The target was a bacterial GIY-YIG nuclease family protein.

Target sequence: MRRDRRSLIREFKETPRPAGVYRVHNTKNDRSLVGSSANLPGILNRHRFALENGSHLDKQLQADWNRHGAKAFEFEVLDELDLHDDPGFDPTDDLGVLRRMWTEKLVASGARLYKESFRGL

Starting nanobody (VHH), numbered sequentially along the chain: EVQLVESGGGLVQAGGFLRLSCELRGSTLSTRPMAWFRQAPGKEREFVAGMGRSTEYAEFVKGRFTISRDNAKSTVYLQMSSLKPEDTAIYFCARKLRKGPIGEAENFNYWGRGTQVTVSS

All complexes were modelled, and the binding outcomes drawn from them are predictions rather than measurements.

The first round introduced T31G into CDR1, and relative to the starting design, the initial parent, it was predicted to bind about the same. Binder Thr31 had hydrogen-bonded to target Asp86, whereas glycine only grazed target Asp82 and His84. Binder Asn109 also lost its packing against target Met101. These contacts seemed dispensable here, but the mutation offered no gain and was not kept.

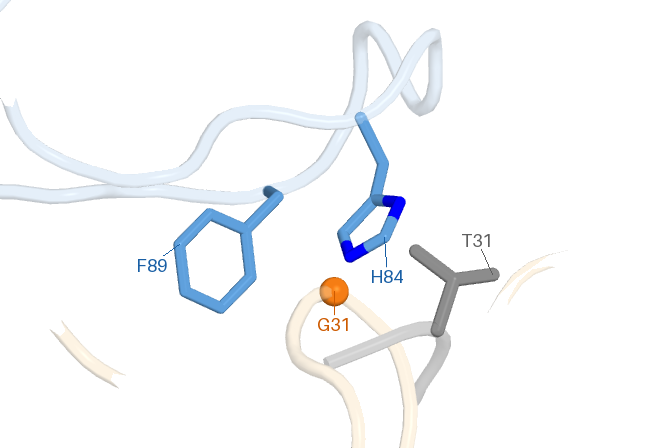
T31G near target His84 and Phe89, with the parent laid onto the new pose, the old side chain gray, the new one orange and target residues blue. These views use one predicted model apiece and draw its polar contacts as dashes; the text goes by what most predictions agree on, which may be fewer bonds.

In the second round, the R53M/R98H variant was predicted to bind the target far worse. Binder Arg53 in CDR2 had scarcely reached target Leu83, while Arg98 in CDR3 had formed a salt bridge with target Asp79 and packed against it and target Leu98. The variant could not be placed reliably. Loss of the more engaged arginine was the likelier cause, although the mutations were not separated.

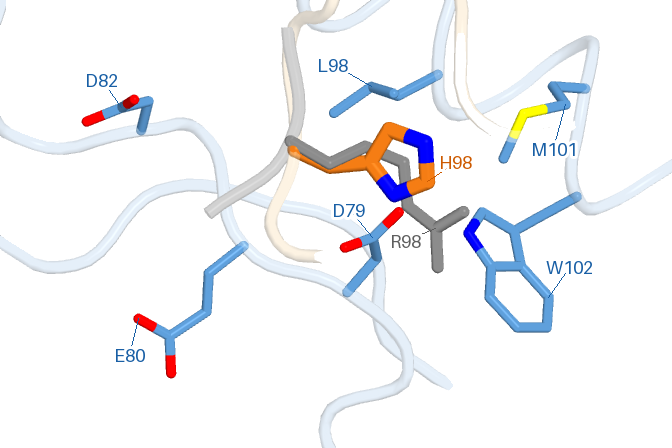
R98H with target Asp79, Glu80, Asp82, Leu98, Met101 and Trp102.

The third round compared L97F with the parent, and predicted binding was weaker. Binder Leu97 in CDR3 had rested against target Leu81, Asp94 and Leu98, its backbone hydrogen-bonded to that of target Asp82. No dependable pose emerged for phenylalanine. Since both residues are hydrophobic, the larger, flatter ring may have fitted this surface poorly.

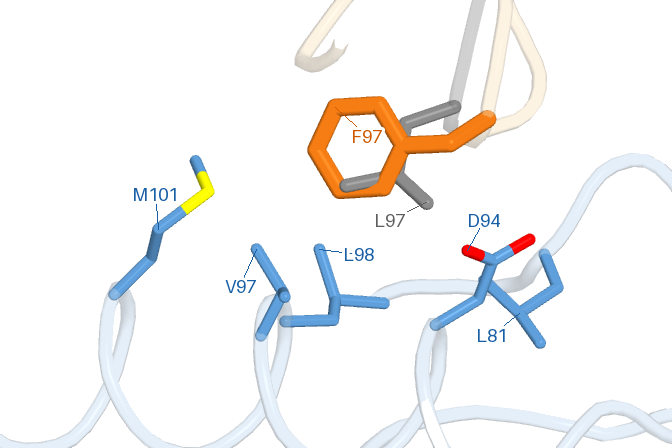
L97F with target Leu81, Asp94, Val97, Leu98 and Met101.

With R98Y, in the fourth round, modelled binding appeared greatly diminished. Tyrosine could not reproduce the salt bridge to target Asp79, and the binder's placement became uncertain. Replacing binder Arg98 was thus enough for a large predicted loss, plausibly because its long, positively charged side chain suited both the acid and the nearby target Leu98.

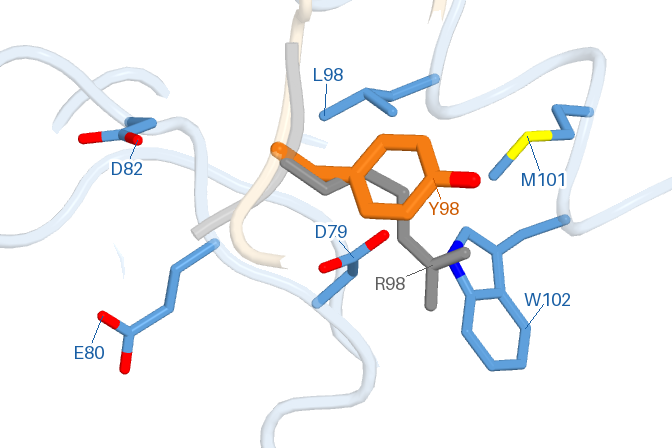
R98Y with target Asp79, Glu80, Asp82, Leu98, Met101 and Trp102.

Relative to the parent, N109D in the fifth round was expected to bind far worse. Binder Asn109 in CDR3 had lain against Val97 and Met101 on a target helix. Aspartate is similar in size but would bring a negative charge to this nonpolar patch of an otherwise acidic site. Without a trustworthy pose, that explanation remained an inference.

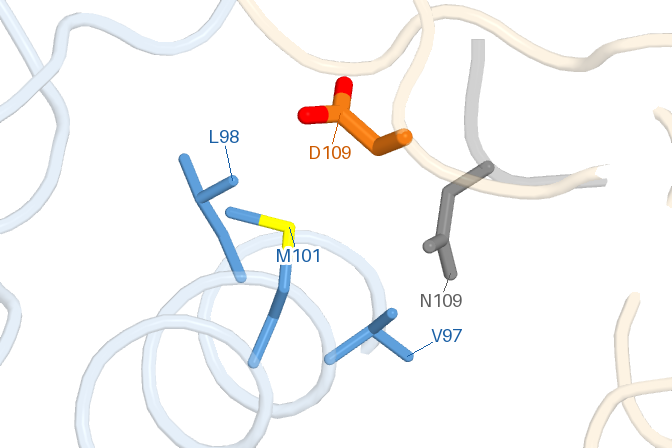
N109D with target Val97, Leu98 and Met101.

The K99Y variant of the sixth round was predicted to bind about as well as the parent. Binder Lys99 in CDR3 had engaged target Glu80 through a backbone hydrogen bond, packing and a salt bridge. Tyrosine preserved all but the salt bridge, suggesting that charge mattered little here. The starting design remained the parent.

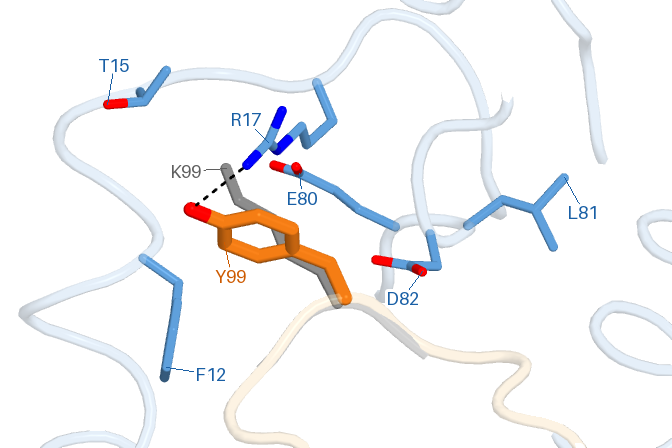
K99Y near target Phe12, Thr15, Arg17, Glu80, Leu81 and Asp82, with the parent laid onto the new pose.

The seventh round set P33T/K99R against the parent, and predicted binding was stronger. Binder Pro33 in CDR1 had only brushed target Asp82, whereas threonine, which has hydrogen-bond donors that proline lacks, bonded to target Asp82 and His84. Binder Arg99 reproduced the lysine's interactions with target Glu80, and binder Lys96 gained packing against target Asp82. The new bonds offered a plausible explanation, but neither mutation was tested alone. Both were carried forward in the new parent.

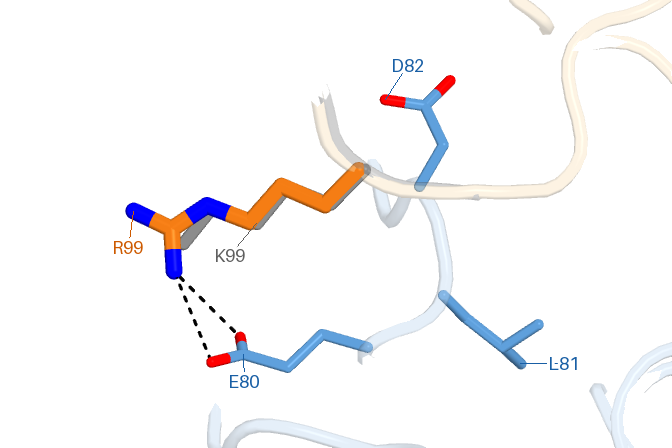
K99R with target Glu80, Leu81 and Asp82.

In the presence of R95K/L97K, in the eighth round, computed binding fell sharply. Binder Arg95 in CDR3 had formed a salt bridge with target Asp94, and binder Leu97 had packed against target Leu81 and Asp94. The variant yielded no reliable pose. Lysine conserved the charge at position 95 but added one at a nonpolar packing position, which may have been unfavorable even on so acidic a target. Either mutation could have contributed.

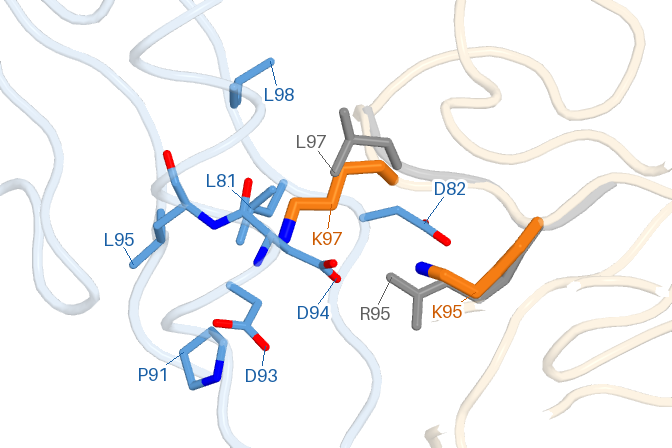
R95K/L97K laid onto the parent's pose, near target Leu81, Asp82, Asp94 and Leu98.

Compared with the parent, S30N/T31S in the ninth round was predicted to bind about the same. Binder Ser30 had hydrogen-bonded to target Asp86, against which asparagine simply packed. Binder Thr31, which in this parent made packing and a backbone hydrogen bond with target His84, gave way to a serine that only skimmed target His84, Asp85 and Asp86. New packing of binder Arg32 against target His84 may have compensated. Neither mutation was retained.

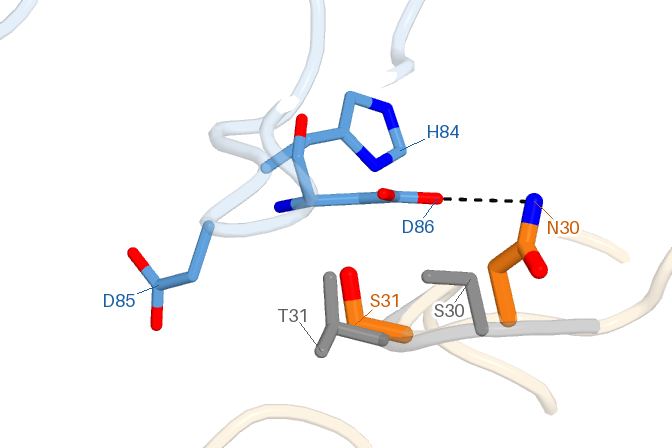
S30N/T31S with target His84, Asp85 and Asp86.

In the tenth round, the R99N variant was modelled as binding the target about as well as the parent. Asparagine kept the backbone hydrogen bond and packing with target Glu80 and exchanged the salt bridge for a hydrogen bond. As with tyrosine, positive charge seemed unnecessary here, although the parent kept Arg99.

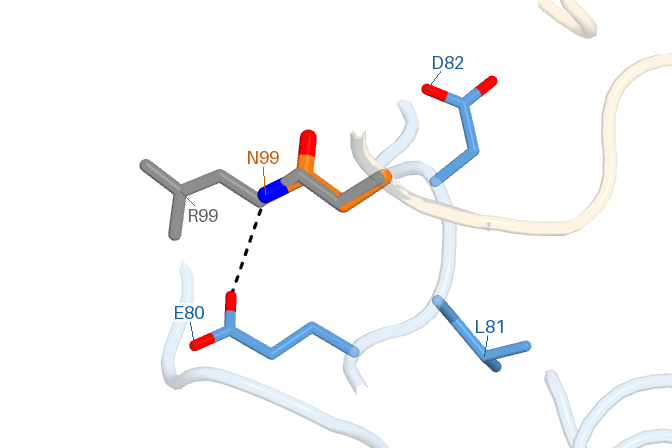
R99N with target Glu80, Leu81 and Asp82.

The eleventh round compared R32L with the parent, and predicted binding was stronger. Binder Arg32 in CDR1 had leaned on target Phe89, whereas leucine packed against both His84 and Phe89. Nearby, binder Ser30 gained packing against target Asp86, and binder Thr31 gained hydrogen bonds to target His84 and the backbone of Asp86. A compact hydrophobic side chain probably suited these rings and helped CDR1 settle against the target loop. This variant became the parent.

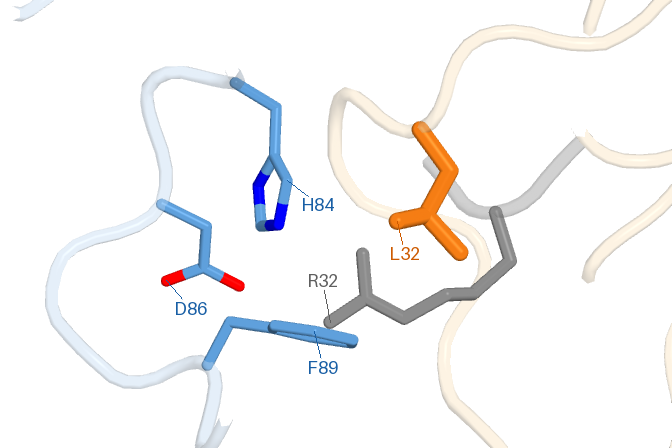
R32L with target His84, Asp86 and Phe89.

With L97D/R98K, in the twelfth round, modelled binding appeared greatly diminished. No pose could be assigned with confidence. Aspartate would put a negative charge where binder Leu97 had met target Leu81 and Asp94, presumably sacrificing packing and inviting repulsion. Lysine retained the charge of binder Arg98 but perhaps not its fit to target Asp79. Their separate effects were unresolved.

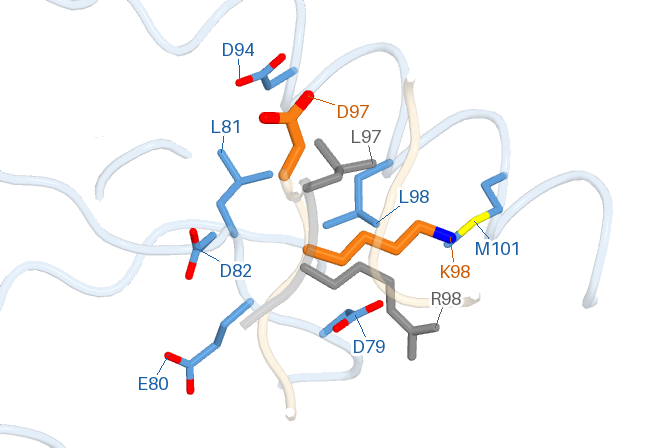
L97D/R98K laid onto the parent's pose, near target Asp79, Leu81, Asp94 and Leu98.

Relative to the parent, L97N/R99H in the thirteenth round was expected to bind far worse. Binder Asn97 held the backbone hydrogen bond to target Asp82 but lost the leucine's packing against target Leu81 and Asp94. Binder His99 kept the backbone bond and packing with target Glu80, without the salt bridge. In CDR1, Ser30 lost its packing against target Asp86, and Thr31 its bonds to the backbone of target Asp85 and Asp86. The earlier tolerance at position 99 made L97N the likelier cause.

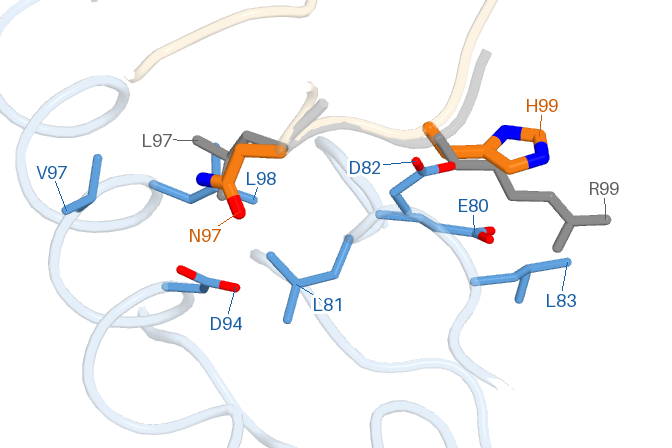
L97N/R99H with target Glu80, Leu81, Asp82, Asp94 and Leu98.

The fourteenth round applied R99N to the parent carrying Leu32, and the variant was predicted to bind about as well. The backbone bond and packing with target Glu80 persisted, this time with no hydrogen bond replacing the salt bridge. This further suggested that the ion pair contributed little. The parent was unchanged.

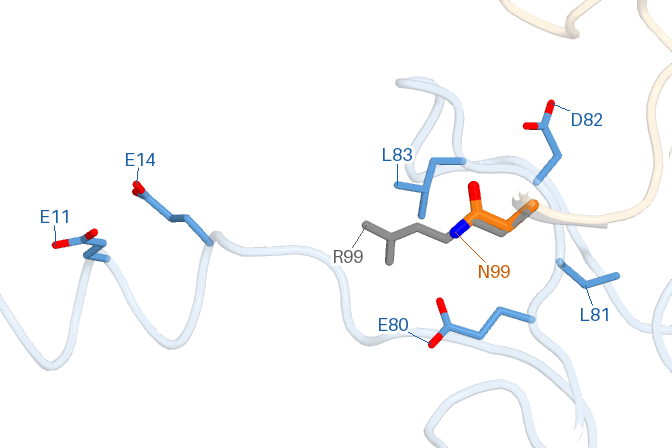
R99N with target Glu11, Glu14, Glu80, Leu81, Asp82 and Leu83.

The fifteenth round set S30N/R98T against the parent, and predicted binding was far weaker. Binder Thr98 packed against target Asp79, Glu80 and Leu98 but lacked the salt bridge to Asp79. Binder Asn30 hydrogen-bonded to target His84 instead of Asp86, while binder Thr31 lost its bonds to target His84 and the backbone of Asp85 and Asp86. New salt bridges from binder Arg53 and Arg99 to target Asp82, with added packing by Arg99, did not make up the difference. The result matched the other replacements of binder Arg98, though the CDR1 changes may also have mattered.

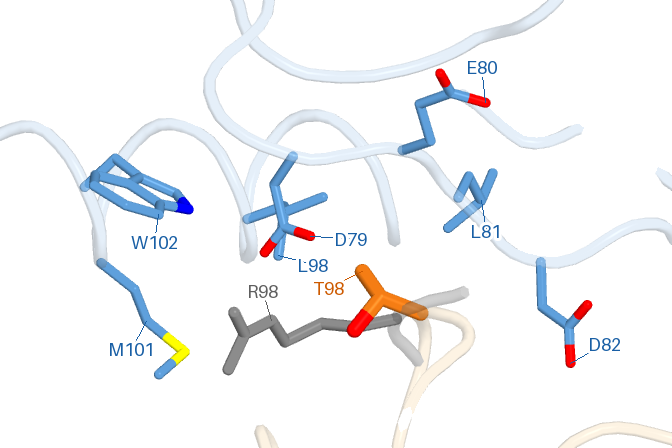
R98T with target Asp79, Glu80, Asp82 and Leu98.

In the presence of L97N alone, in the sixteenth round, computed binding appeared greatly diminished. The backbone bond to target Asp82 again survived while packing against target Leu81 and Asp94 disappeared. Binder Ser30 lost its packing against target Asp86, and binder Thr31 its bond to that residue's backbone. L97N therefore sufficed for a large predicted loss without R99H, suggesting that the leucine side chain anchored the binder and indirectly supported CDR1.

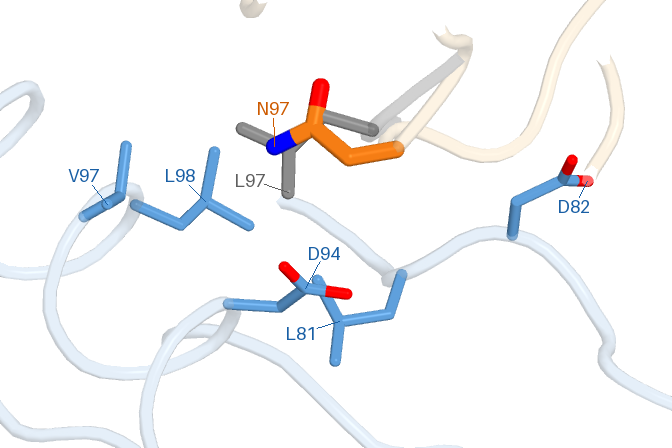
L97N with target Leu81, Asp82, Asp94, Val97 and Leu98.

The best design overall was R32L/P33T/K99R, which had a confidently modelled interface and was predicted to bind far better than the starting nanobody.

Final sequence: EVQLVESGGGLVQAGGFLRLSCELRGSTLSTLTMAWFRQAPGKEREFVAGMGRSTEYAEFVKGRFTISRDNAKSTVYLQMSSLKPEDTAIYFCARKLRRGPIGEAENFNYWGRGTQVTVSS

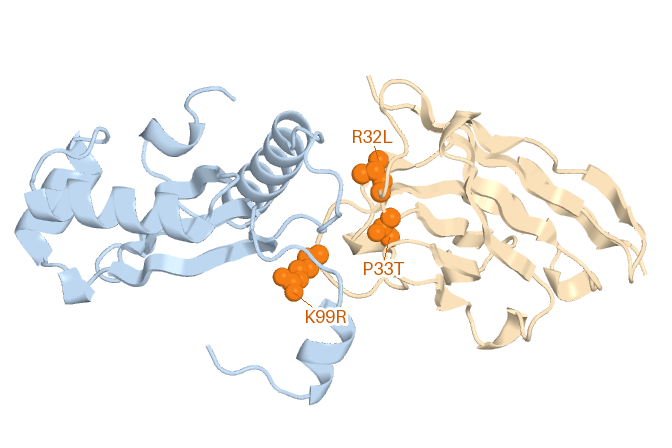
The whole final complex, with the target pale blue, the binder pale orange and the side chains of R32L/P33T/K99R as orange spheres.

Taken together, the predictions favored a binder whose CDR3 paired its backbone with target Glu80 and Asp82 and presented leucine at position 97 and arginine at 98. The former supplied aliphatic packing against target Leu81 and Asp94, and the latter a long cationic side chain meeting target Asp79 and Leu98. Around them, binder Arg95 and Lys96 formed salt bridges with target Asp94 and Asp82, respectively, and binder Tyr110 hydrogen-bonded to target Asp94. Arg53 in CDR2 paired with target Asp85. None of these surrounding residues was varied alone. Binder position 99 accepted lysine, arginine, tyrosine or asparagine, each preserving the backbone bond.

In CDR1, the predictions favored a hydrophobic leucine at position 32 against target His84 and Phe89 and, less certainly, a hydrogen-bonding threonine at 33 facing target Asp82. Small polar residues at binder positions 30 and 31 bonded to the target loop, although both tolerated change before Leu32 was introduced. The predictions argued against aromatic, polar or charged residues at binder position 97, against replacing binder Arg98, and against an acidic residue at binder position 109.